Substitutions in a minibinder against a bacterial response regulator

The target was a two-component system response regulator from a Verrucomicrobiota bacterium.

Target sequence, possibly one domain of the protein: MAPKILVADDQLHMLRFMQHELEREGYQLLQARNGHEVVEMGLRERPDLMTLDILMPGMDGLAALRRLKREQNTRSIPVIVLTSSPHEVMRQEAEFSGANLILTKPFSPTLLRKEVRRLVSKGRPDGTQPVHCS

Starting binder sequence: SEREEFERIFRKAKRAFMSGDFDELRELLRRLLFLEGYSDEDISEDFLDDLMAFAYFARNYREFRRYIRRKRRQ

Computed backbone of the complex, before any changes:
Amino acid sequence: MAPKILVADDQLHMLRFMQHELEREGYQLLQARNGHEVVEMGLRERPDLMTLDILMPGMDGLAALRRLKREQNTRSIPVIVLTSSPHEVMRQEAEFSGANLILTKPFSPTLLRKEVRRLVSKGRPDGTQPVHCS
Amino acid sequence: SEREEFERIFRKAKRAFMSGDFDELRELLRRLLFLEGYSDEDISEDFLDDLMAFAYFARNYREFRRYIRRKRRQ
């Protein structure tokens, strides 16, 4: 079953671009346009990874991230934060809130695809991945 | 002029991104790279993907042009 990725951004153009870049990797894509949808879909769909813009209008992405990290069923989902904000305080808050990686826009889709592959692989302990024993 | 042609193609690339026409966007970006002296050998698909993102975020054609000139020297 293909890994399920939730992409969250308030700008439709970015959602379409993210879907374009990640679909070529064979993932199932879900789109969220605000923090409320991130929380609702995160709890309902339990994606294998989320990408999230923390500066979305309305409910911000940090609030959504914190909410999902409080729940046992969703706290282990890897999260990549994409942000247009260069502020170190915002980066630190995302890290404290449980983000696994933070990328500043403009980001490299090549790097994003690499990191999504890495984080999805680590988050799939269902026995389909070889266990390396020393 | 080549500057005016570059700017016109860059504007089309922005519109293609906004419309979700990513195949067209890739072709327009190749044309911009050719205007700056790149050859087919210099252009990987990963490079084009990175340029698609940068073209969207670039404030104007000059910022984009400067970026691809700098990348060619690396």

All complexes were computer models, and the binding outcomes drawn from them were predictions rather than measurements.

Variant 1 carried M52->A and F57->I, both in binder helix 3. The modelled interface deteriorated sharply relative to the starting design, which remained the reference. Binder M52 had rested against target F17, and binder F57 against target M14, K105 and P106. The variant could not be placed reliably, perhaps because the smaller side chains left both patches poorly covered.

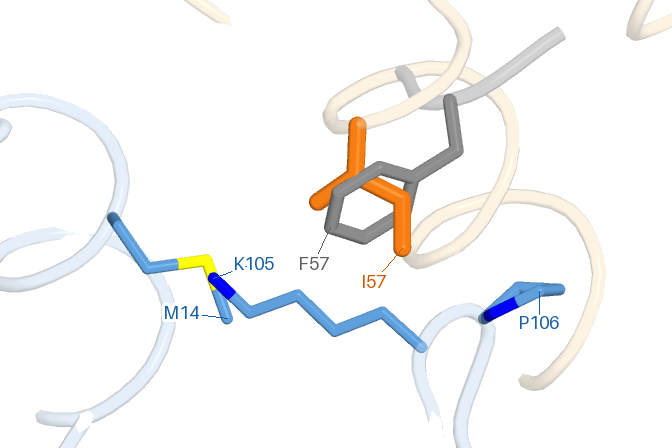
Binder F57->I, with the old side chain in gray, the new one in orange and target M14, K105 and P106 in blue. Throughout, dashed lines are the polar contacts of just the one model drawn; the discussion ignores those that don't recur across predictions.

Variant 2 combined F22->Y in binder helix 2 with F57->Y. The modelled interface improved, and this variant became the reference. Both tyrosines kept the phenylalanines' contacts: position 22 with target R16, F17 and H20, and position 57 with target M14, K105 and P106. Binder Y22 also formed a hydrogen bond to the backbone of target F17. Adding a polar bond while preserving ring packing may have helped, although neither substitution was tested alone.

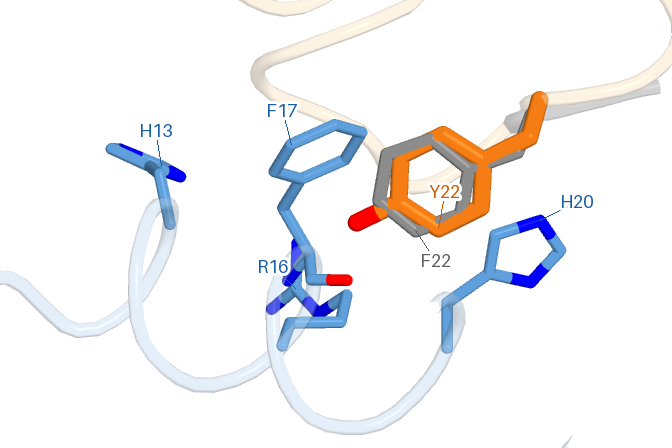
Binder F22->Y beside target H13, R16, F17 and H20.

Variant 3 paired F17->L in binder helix 1 with Y57->F and was predicted to be severely damaging. Binder F17 had packed against target H13 and F17, and binder Y57 against target M14, K105 and P106; now no dependable binding arrangement emerged. Since the starting design had accommodated F57, losing the ring at binder position 17 seemed the likelier cause.

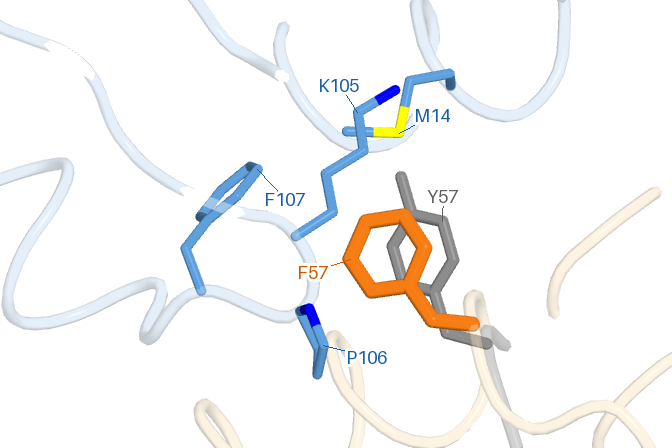
Binder Y57->F beside target M14, K105, P106 and F107.

In variant 4, the binder received F17->M and Y22->M. The modelled interface deteriorated greatly, leaving the binder's position uncertain. The two rings had together covered target H13, R16, F17 and H20. Methionine is hydrophobic but flexible, and probably could not replace their flat surfaces or the tyrosine's hydrogen bond.

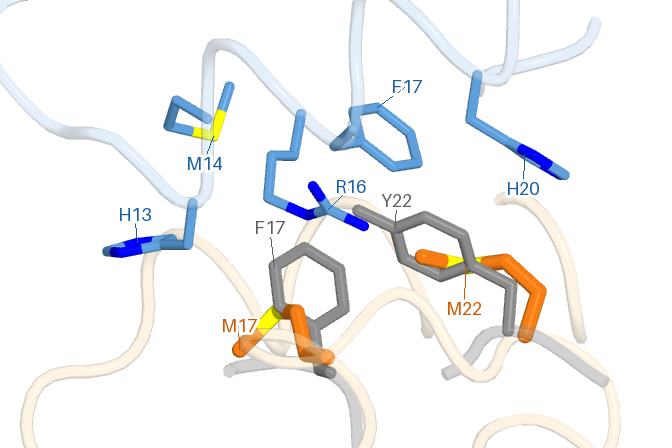
Binder Y22->M and F17->M with target H13, M14, R16, F17 and H20.

Variant 5 introduced Y22->D and R26->Y in binder helix 2, a pair predicted to be highly damaging. Binder R26 had sat near the similarly positive target R24, so a neutral replacement could have eased repulsion. Aspartate at position 22, however, put a short, charged side chain where a ring had met target R16, F17 and H20. That may have outweighed any relief, but there was no trustworthy complex to inspect.

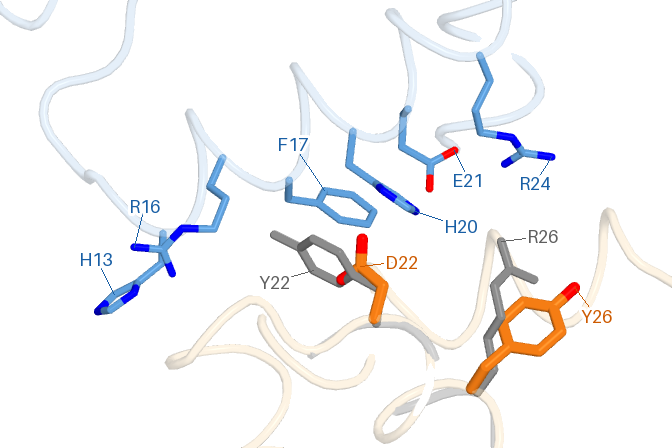
Binder Y22->D and R26->Y, overlaid on the reference pose, with target H13, R16, F17, H20, E21 and R24.

With D50->A and Y56->L in binder helix 3, variant 6 showed a steep deterioration of the modelled interface and no clear placement. Binder D50 had hydrogen-bonded to target S108 and T110, including the T110 backbone, and packed against S108 and P109. Binder Y56 had bonded to target Q11 and lain against H13 and M14. Neither new side chain can form hydrogen bonds, a plausible contribution to the loss.

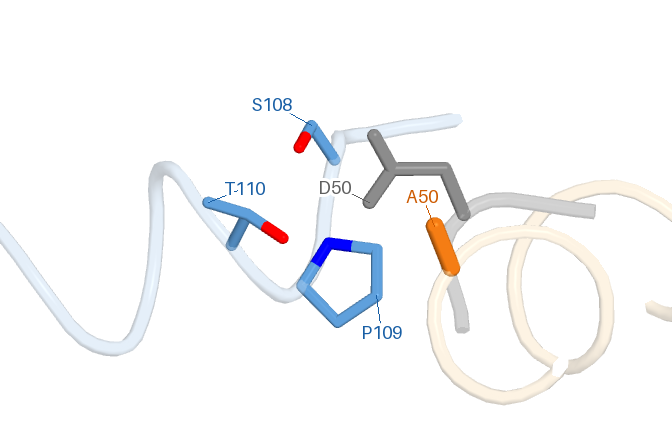
Binder D50->A beside target S108, P109 and T110.

Variant 7 made the substitutions F54->A and Y56->H in binder helix 3. Together they were predicted to be advantageous, and both entered the reference. Binder F54 had packed against target P106, which alanine only grazed. Binder H56 kept the contacts with target H13 and M14 but hydrogen-bonded to H13 instead of Q11. Elsewhere, binder F17 reached target M14 and binder Y57 reached target F107, while binder M18 lost a backbone hydrogen bond to target H13. Less bulk may have let neighbouring rings settle more closely.

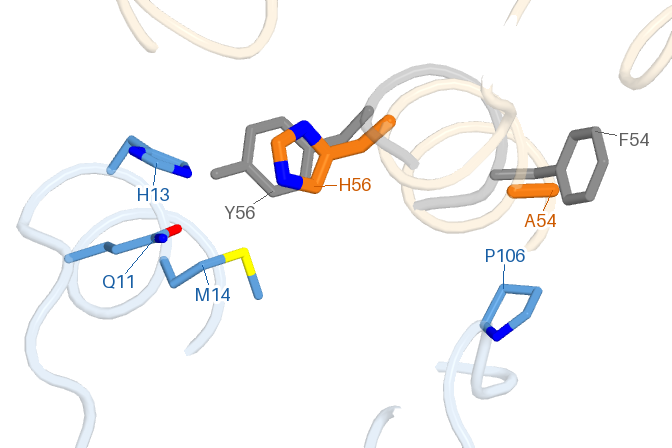
Binder Y56->H and F54->A with target Q11, H13, M14 and P106.

Variant 8, with D42->E in a binder loop and Y57->F, was predicted to be tolerated, and the reference stood. Neither acid at position 42 made a persistent target contact. Binder F57 met target M14, K105, P106 and F107 just as tyrosine had, suggesting that the ring mattered here and the hydroxyl added little.

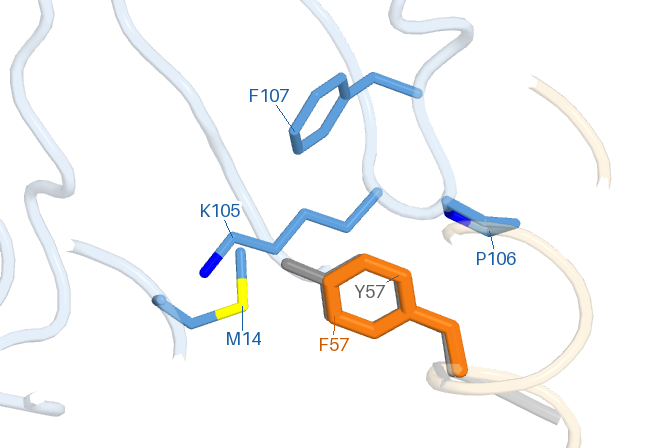
Binder Y57->F with target M14, K105, P106 and F107.

Variant 9 joined R26->Q to D46->N, the latter in binder helix 3, and the modelled interface deteriorated substantially. Binder Q26 removed the like-charge pairing with target R24 but found no steady partner. Binder D46 had formed a salt bridge with target R113, along with packing and a backbone hydrogen bond to target T110. Neutral asparagine merely brushed R113. Its similar size pointed to the importance of the negative charge, though the two substitutions were not separated.

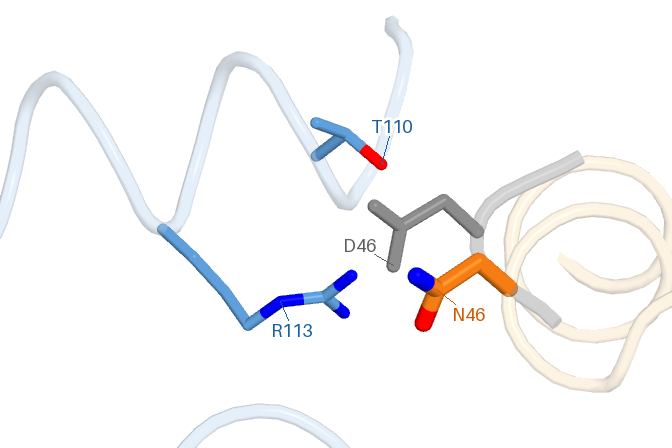
Binder D46->N beside target T110 and R113.

Y22->M and D46->R, the binder substitutions of variant 10, were predicted to be very damaging and gave no credible complex. The first removed the ring and hydrogen bond at target F17. The second put a positive charge where aspartate had paired with target R113, probably turning attraction into repulsion.

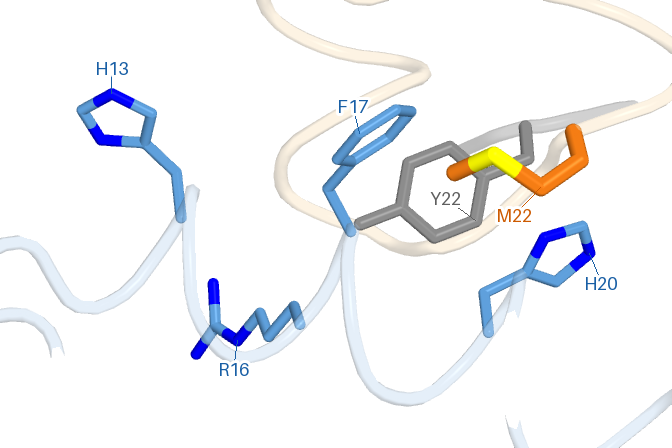
Binder Y22->M beside target H13, R16, F17 and H20.

Variant 11 carried Y22->W and A54->P. The modelled interface deteriorated severely, and the new contacts could not be assigned. Tryptophan is aromatic but larger than tyrosine, and may have fitted poorly against target R16, F17 and H20. Binder A54 had hardly touched target P106, but proline there could have distorted helix 3, which supplied much of the binding surface.

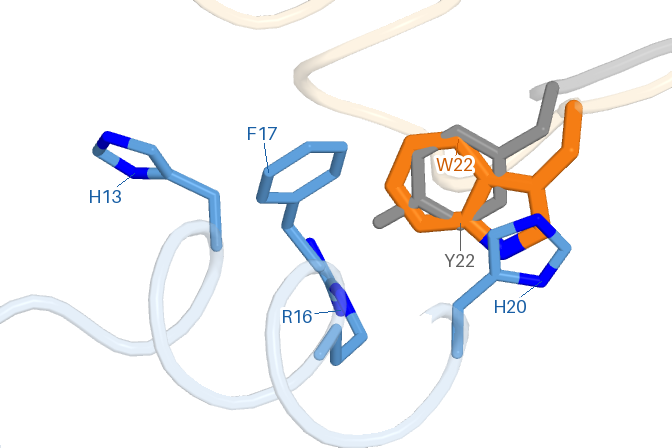
Binder Y22->W beside target H13, R16, F17 and H20.

For variant 12, the binder took D46->M and Y57->R, which were predicted to be strongly damaging. No well-defined binding mode remained. Methionine could not preserve the salt bridge to target R113. Arginine replaced the ring lying on target M14, K105, P106 and F107, and its positive charge was probably ill suited to a largely hydrophobic patch containing a lysine.

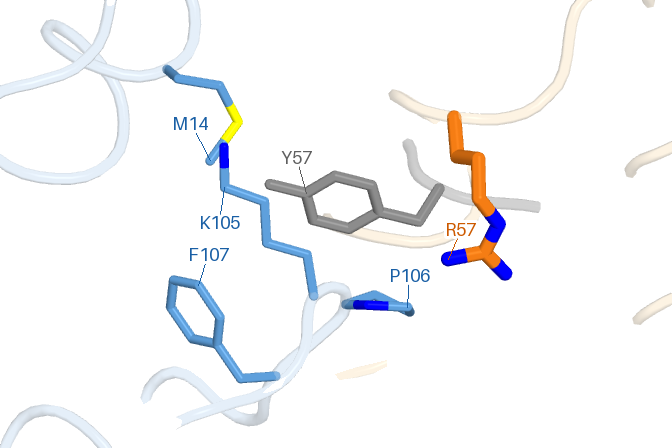
Binder Y57->R beside target M14, K105, P106 and F107.

Variant 13 combined M18->L in binder helix 1 with R26->K. The modelled interface was essentially unchanged, and neither was carried forward. Like methionine, binder L18 packed against target H13 and made a backbone hydrogen bond to target R16. Binder K26 still placed a positive charge near target R24, so the chemistry at both sites was conserved.

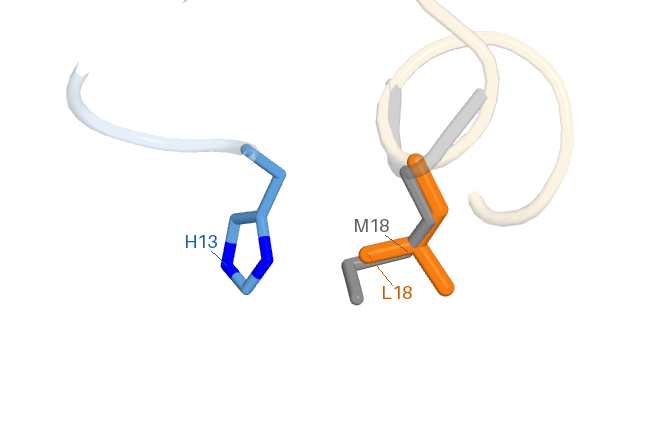
Binder M18->L beside target H13.

Variant 14 introduced D49->T and H56->F in binder helix 3. The modelled interface improved, making this the reference. Binder D49 had formed salt bridges with target R24 and R113 but also pressed against the negative E21; threonine exchanged all of these for packing on target P109. Binder F56 lay against target Q11 and M14, giving up histidine's packing and hydrogen bond with H13. Binder M18 regained its backbone bond to target H13, while binder F17 lost contact with target M14 and binder Y22 with target R16. Reduced repulsion, a more hydrophobic ring, or both may have outweighed the losses.

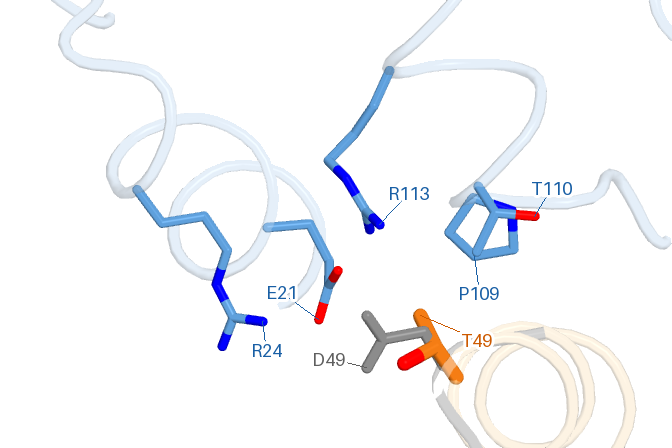
Binder D49->T with target E21, R24, P109, T110 and R113.

In variant 15, Y22->D and F56->W were predicted to be highly damaging, and the binder's placement was unresolved. Aspartate removed the ring that had met target F17 and H20, while tryptophan may have crowded target Q11 and M14. Because Y22->D had already accompanied a large loss, the result said little about tryptophan itself.

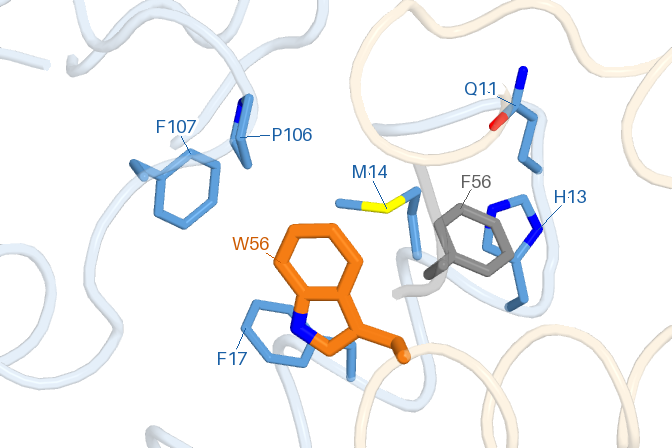
Binder F56->W with target Q11, H13, M14, F17, P106 and F107.

Variant 16 paired Y22->S with D46->K. The modelled interface deteriorated drastically, with no reliable arrangement of the two chains. Serine was probably too short to reproduce tyrosine's contacts with target F17 and H20. Lysine reversed the charge of a binder residue that had packed on target T110 and paired with R113.

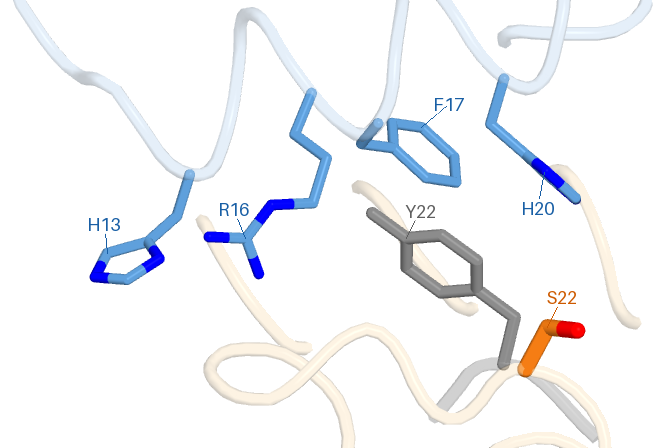
Binder Y22->S, overlaid on the reference pose, with target H13, R16, F17 and H20.

The best design overall was variant 14, which carried F22->Y, D49->T, F54->A, Y56->F and F57->Y relative to the start. Its interface was modelled with confidence and was greatly improved over the starting one.

Final binder sequence: SEREEFERIFRKAKRAFMSGDYDELRELLRRLLFLEGYSDEDISEDFLTDLMAAAFYARNYREFRRYIRRKRRQ

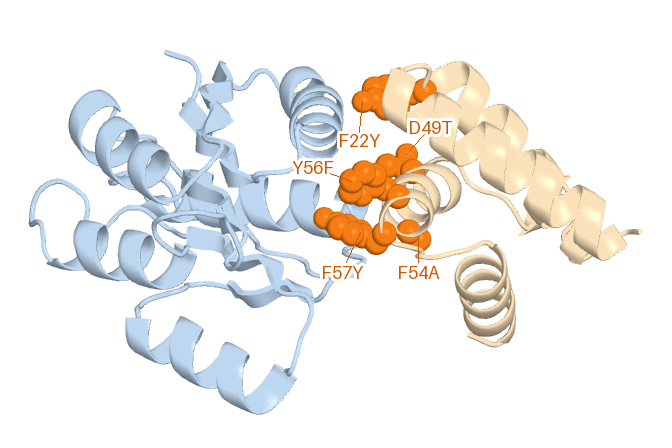
The whole final complex, with the target in pale blue, the binder in pale orange and side chains that differ from the start as orange spheres.

Against this target, the predictions favored aromatic packing supported by well-placed acids. The preferred binder rings were phenylalanine at 17 against target H13 and F17, tyrosine at 22 against target F17 and H20, phenylalanine at 56 against target Q11 and M14, and tyrosine or phenylalanine at 57 against target M14 and the K105 to F107 loop. The favored acids were binder D46, paired with target R113, and binder D50, hydrogen-bonded to target S108 and T110. Around these, the best model had small neutral binder residues at 49, 53 and 54, methionine at 52 on target F17, and methionine at 18 on target H13, where leucine also served.

The predictions disfavored variants with non-aromatic residues at binder positions 17, 22 or 57, neutral or positive residues at 46, alanine at 50 with leucine at 56, or tryptophan at 22 with proline in helix 3. Every variant contained two substitutions, so these preferences for individual positions remained inferences.